# Nanobody design review: a DUF2442 domain-containing protein

The site on this DUF2442 domain-containing protein from Gammaproteobacteria poses a problem of mixed chemistry. Its strands, loops and helical surface present charged side chains, nonpolar groups and backbone atoms close together, and a binder has to compensate for the water it displaces from the polar ones.

Target sequence: MIKIIRIEPLEGKLLRLYFSDASHGDYDLQPLIARHTELVQPLTDDNYFKRCYLELGALCWPNGLELSPANIHRKLAERQLLRYEEKVA

Starting nanobody (VHH): EVQVVESGGGLVQPGGSLRLSCAASGFTLGGSGNVLGWYRQAPGNQHERVAIIFSDGDTFYPDSVKGRFTISRDNAKNTGYLQMNSLKSEDTAVYYCAAFNKLLGDARYWGQGTQVTVSS

Every structure and every effect on binding described here comes from a predictive model, and none is measured. Numbering is sequential along each chain and follows no antibody scheme. Mutations are always in the binder, and each trial is compared with the baseline, the best design up to that point.

## Trial 1: F60E

F60E is strongly disfavored by the calculation. In the baseline, this CDR2 phenylalanine rests against target Y48, R51 and P62, whereas the mutant cannot be placed reliably. Glutamate could in principle pair with the arginine, but it probably cannot replace the broad nonpolar face of the ring.

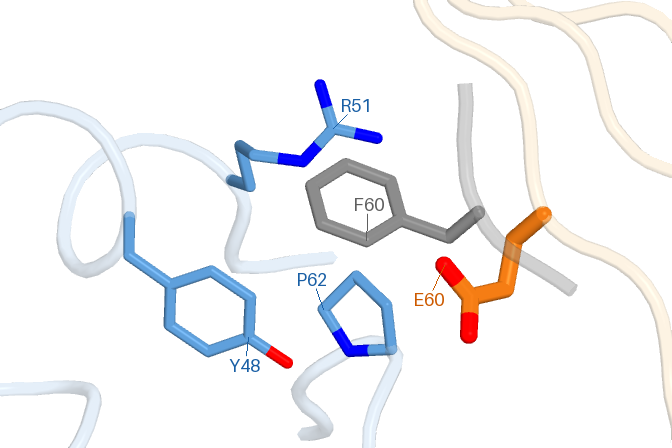
F60E beside target Y48, R51 and P62, with the old side chain in gray, the new one in orange and target residues in blue. Here and below, any dashes link polar atoms that lie close in one sampled model; the description keeps to bonds found in a majority of the models.

## Trial 2: D56K/D58S

D56K/D58S underperforms badly in silico. Both CDR2 aspartates form salt bridges with target R51, and without them the model finds no dependable binding mode. Removing two negative charges while adding a positive one near an arginine is a likely cause, though the two mutations are not separated.

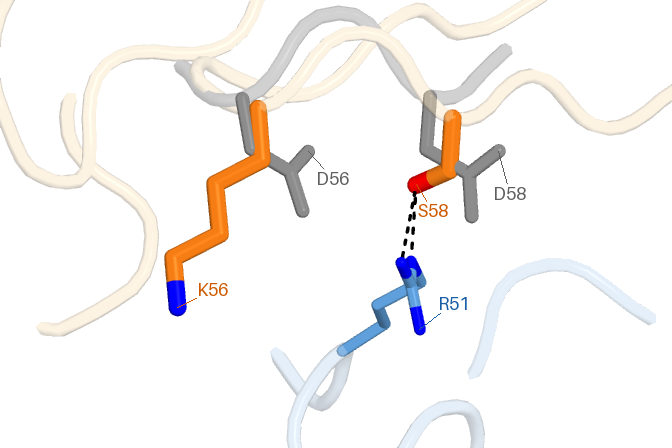
D56K/D58S with target R51.

## Trial 3: K102V/L103E

K102V/L103E is predicted to be highly deleterious. In the baseline CDR3, K102 lies against target Y53 and hydrogen-bonds to the backbone of K50 and L54. Binder L103 covers target I7 and P9 and pairs with the I7 backbone. The mutant's placement is uncertain, but a shortened side chain and a carboxylate facing a nonpolar patch are both plausible liabilities.

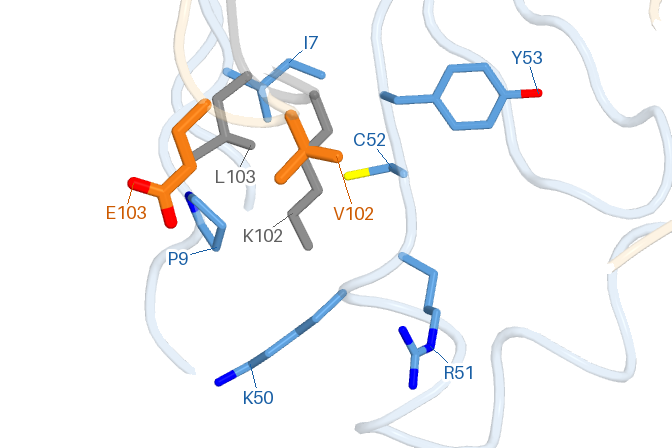
K102V/L103E among target I7, P9 and K50 through Y53.

## Trial 4: F54A/K102M

F54A/K102M is expected to reduce affinity sharply, and no convincing complex emerges. Alanine removes the CDR2 ring that contacts target R51 and P62. Methionine keeps much of lysine's length but cannot donate a side-chain hydrogen bond to the target backbone. Either loss could be responsible.

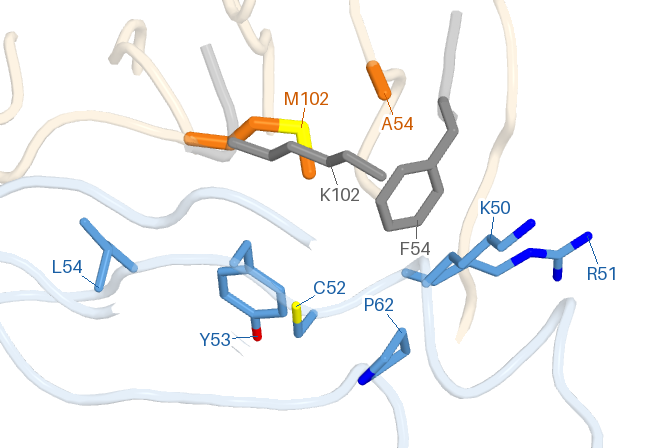
F54A/K102M with target K50 through L54 and P62.

## Trial 5: K102W/L103M

The calculation disfavors K102W/L103M. Tryptophan spreads over target I7, P9, C52 and Y53 but gives up the hydrogen bonds to K50 and L54. Binder M103 keeps its backbone bond to target I7 and loses leucine's side-chain contacts. The new nonpolar coverage apparently fails to repay these losses.

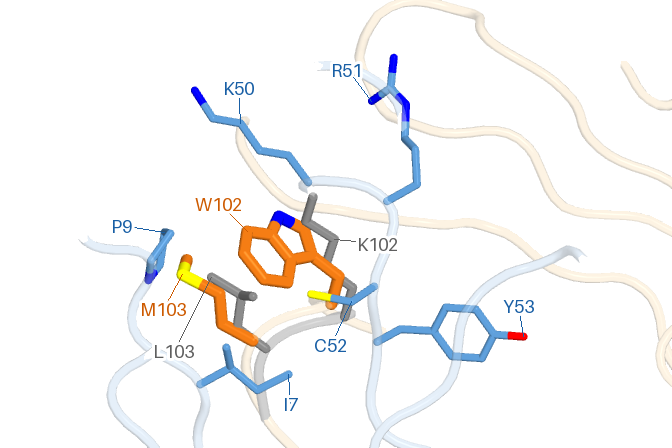
K102W/L103M near target I7, P9, C52 and Y53.

## Trial 6: F54I/D58P

F54I/D58P falls far below the baseline in silico, leaving no trustworthy geometry to inspect. The pair removes an aromatic ring and a salt bridge from around target R51. Proline also restricts the backbone and may distort CDR2.

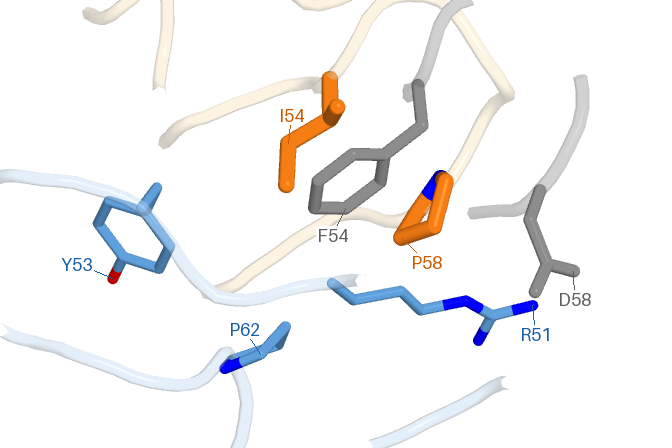
F54I/D58P alongside target R51, Y53 and P62.

## Trial 7: L103R

L103R is predicted to be strongly deleterious. Arginine retains the backbone bond to target I7 and the contacts with I7 and P9, while binder K102 now sits near the like charge of target R51. That repulsion, or the cost of holding a charge against a nonpolar patch, may explain the result. Keeping the same neighbors does not guarantee suitable chemistry.

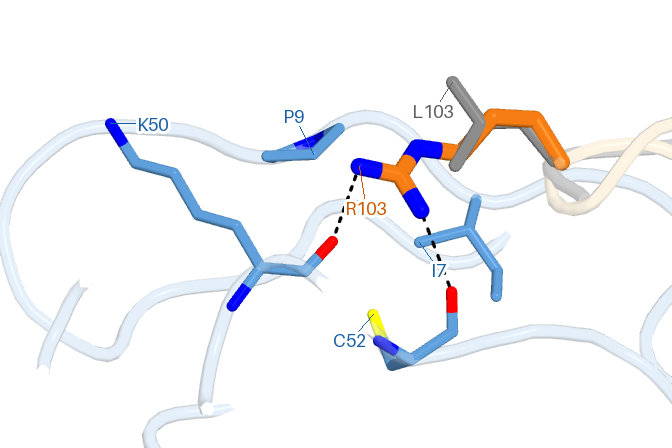
L103R with target I7, P9, K50 and C52.

## Trial 8: F54Y

F54Y is favored by the calculation. The ring still meets target R51 and P62, and the residue gains a hydrogen bond to the R51 backbone. The added hydroxyl probably supplies a polar anchor at little cost to the existing fit. Y54 enters the baseline.

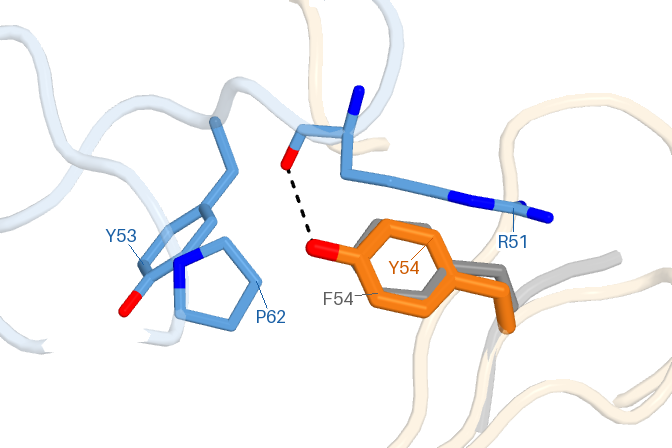
F54Y next to target R51, Y53 and P62.

## Trial 9: D58A/K102Q

D58A/K102Q is expected to enhance affinity, and both mutations carry forward. Binder A58 loses the salt bridge to target R51 and only grazes it. Binder Q102 stays against target Y53 and hydrogen-bonds to the backbone of both K50 and C52, although the bond to L54 is absent from this model. A neutral amide may suit this positively charged neighborhood better than lysine, but neither mutation is tested alone.

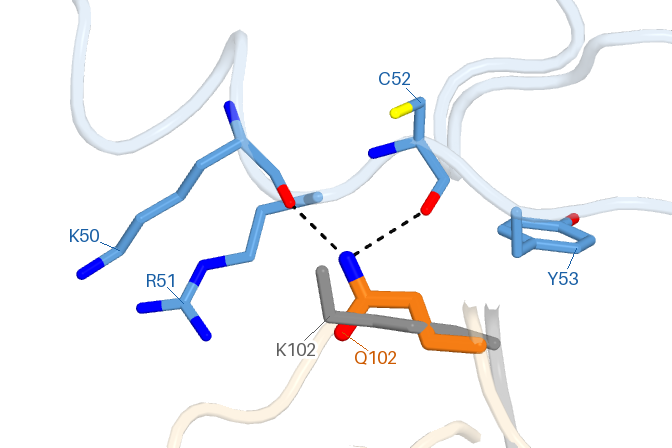
K102Q with target K50, R51, C52 and Y53.

## Trial 10: Q102D/R108F

Q102D/R108F underperforms by a wide margin in silico, and the binder's position becomes uncertain. Aspartate is shorter than glutamine and lacks its side-chain donor for backbone carbonyls. Phenylalanine cannot reproduce the salt bridge from binder R108 to target E55, and the substitution also puts a hydrogen bond to the target L54 backbone at risk.

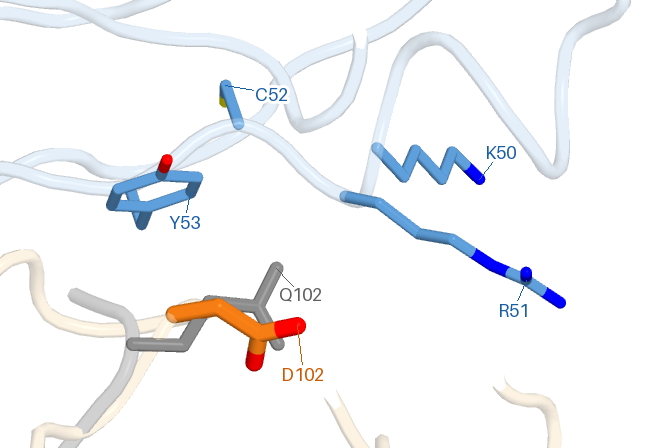
Q102D facing target K50 through Y53.

## Trial 11: A58W/R108F

A58W/R108F is predicted to be neutral, so the baseline stands. Binder W58 gains contact with target Y48 and R51, while binder F60 trades target R51 for N63. Binder F108 still touches target E55 but makes neither of arginine's polar interactions. A gain in CDR2 may offset a loss in CDR3, or both effects may be small.

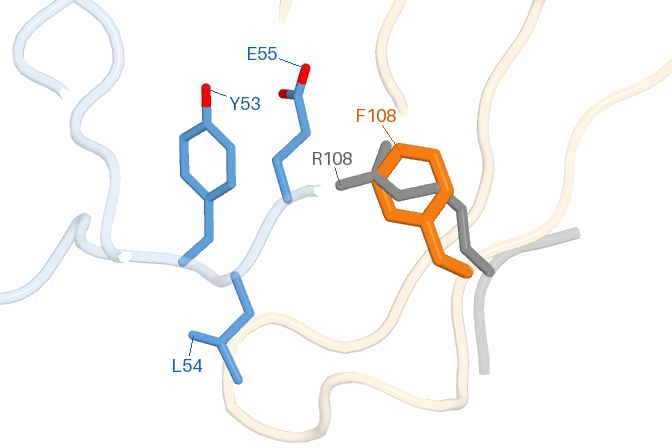
R108F beside target Y53, L54 and E55.

## Trial 12: L103F/L104R

L103F/L104R outperforms the baseline in silico and replaces it. Binder F103 preserves the backbone bond to target I7 and lies over I7 and P9, where a larger nonpolar surface may fit better. Binder R104 exchanges leucine's contact with target R6 for a close approach of like charges. The contacts do not readily explain the gain, and it belongs to the pair.

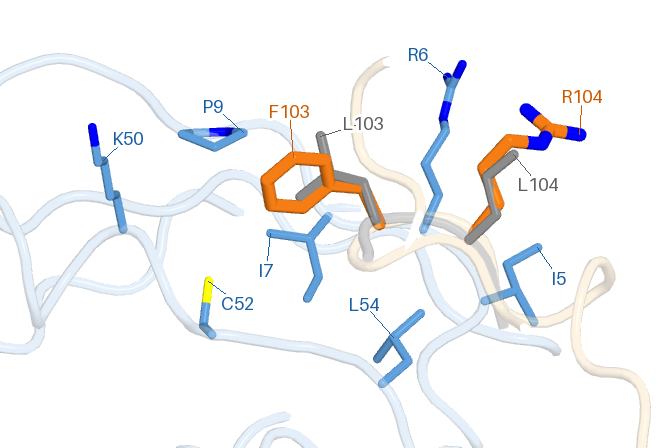
L103F/L104R near target I5, R6, I7 and P9.

## Trial 13: Y54Q/R104L

Y54Q/R104L is expected to reduce affinity. Glutamine keeps the backbone hydrogen bond to target R51 and adds one to its side chain, while leucine restores contact with target R6. Elsewhere, binder R108 loses its close fit against target E55. The missing aromatic ring may matter more than the extra hydrogen bond, but the reversion at 104 could also contribute.

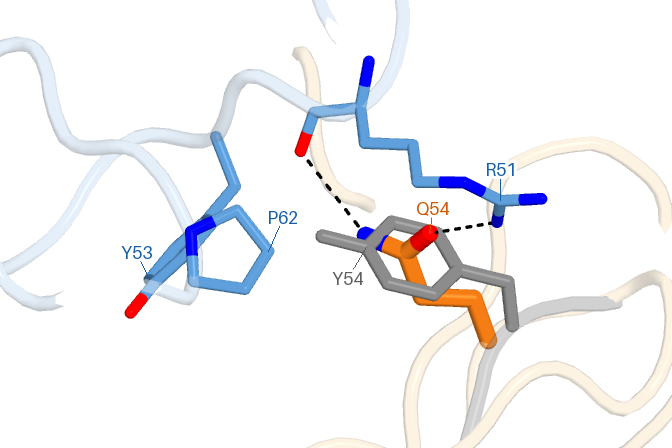
Y54Q with target R51, Y53 and P62.

## Trial 14: A58Q/F103D

The calculation heavily disfavors A58Q/F103D. Binder Q58 gains hydrogen bonds to target N47 and R51. Binder D103 keeps its backbone pairing but no longer covers target I7 and P9, and binder Q102 loses its backbone bond to target L54, which this baseline has. Charge at 103 is the likelier culprit, given the result for L103R alone.

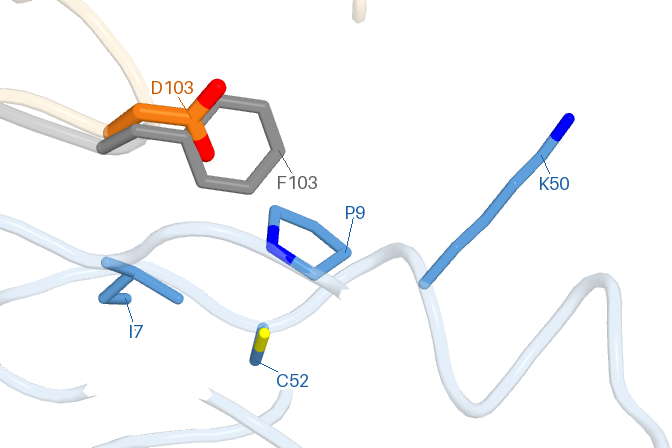
F103D among target I7, P9, K50 and C52.

## Trial 15: R108D

R108D is predicted to be deleterious. The interactions with target E55 and the L54 backbone disappear. Aspartate instead bonds to the backbone of target L56, and binder F103 picks up target C52. These additions seem insufficient to offset replacing a salt bridge with a second acid.

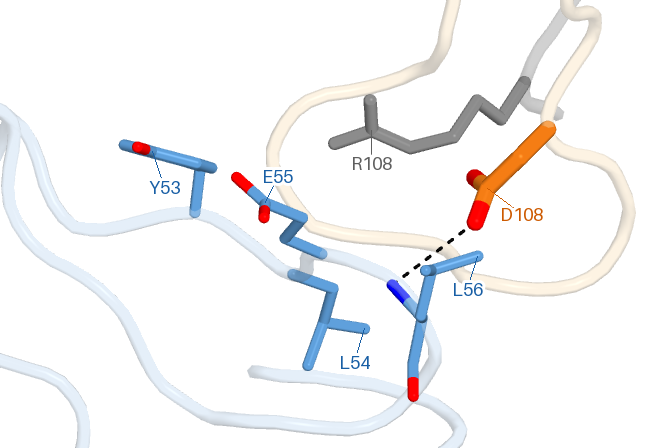
R108D with target Y53, L54, E55 and L56.

## Trial 16: D56E/R108F

D56E/R108F underperforms in silico. Binder E56 maintains the salt bridge to target R51, while binder F108 again touches target E55 without polar bonds. Losing arginine's interactions is the more visible cost, which would fit compensation by W58 in trial 11, although the longer acid may also be a poorer match.

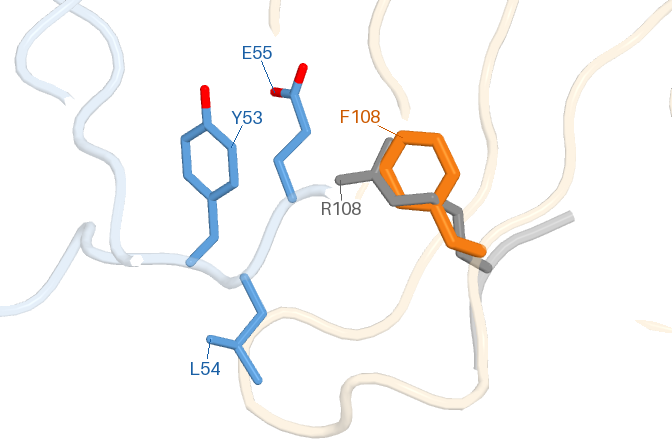
R108F against target Y53, L54 and E55.

## Trial 17: V35A/G105A

V35A/G105A is predicted to be beneficial, and both mutations join the baseline. Binder A105 retains glycine's backbone hydrogen bond to target I5 and adds nonpolar contact with that residue, a plausible source of the gain. Position 35 in CDR1 has no persistent target contact before or after, but an indirect effect cannot be excluded.

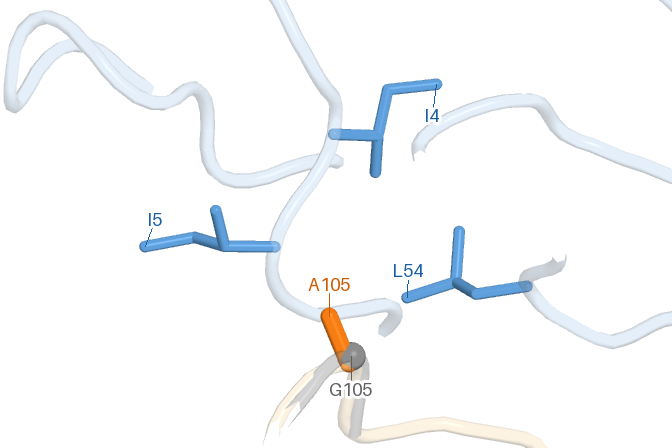
G105A near target I4, I5 and L54.

## Trial 18: Q102W

Q102W is expected to reduce affinity greatly and is not retained. Glutamine contacts target Y53 and bonds to the backbone of K50, C52 and L54, whereas the tryptophan variant yields no reliable complex. As trial 5 also suggests, bulk seems a poor substitute for these hydrogen bonds.

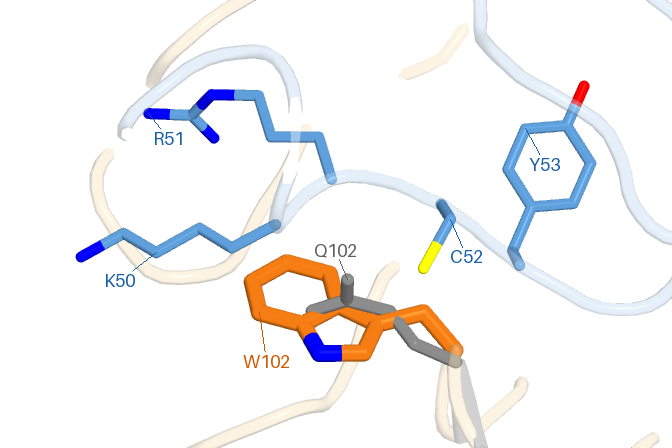
Q102W with target K50, R51, C52 and Y53.

## The resulting design

The best design carries V35A/F54Y/D58A/K102Q/L103F/L104R/G105A. It far outperforms the starting nanobody in silico, and its interface is predicted with confidence.

Final sequence: EVQVVESGGGLVQPGGSLRLSCAASGFTLGGSGNALGWYRQAPGNQHERVAIIYSDGATFYPDSVKGRFTISRDNAKNTGYLQMNSLKSEDTAVYYCAAFNQFRADARYWGQGTQVTVSS

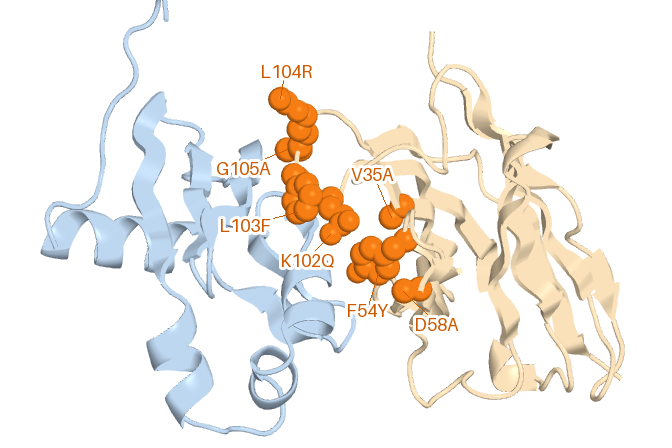
The whole final complex, with the target in pale blue, the binder in pale orange and side chains that differ from the start as orange spheres.

## What the target asks of a binder

In CDR3, the predictions favor backbone pairing supported by well-matched side chains. Binder 102 does best with glutamine, which bonds to the target backbone at K50, C52 and L54. Binder 103 suits a large nonpolar residue over target I7 and P9, and alanine fits at binder 105 against target I5. Arginine at binder 108 complements target E55.

In CDR2, the favored arrangement surrounds target R51 with tyrosine at 54, aspartate at 56 and phenylalanine at 60, while the acid at 58 appears dispensable. In the final model, binder Y39, R49, I52 and F100 also engage target Y53 or E55, but their preferences are untested.

The predictions argue against charge of either sign at binder 103, tryptophan at 102, an acid at 60 or 108, and swapping the CDR2 acid pair for lysine and serine. Of the retained mutations, only F54Y is tested alone, so the others, especially V35A, D58A and L104R, are favored only as members of their pairs.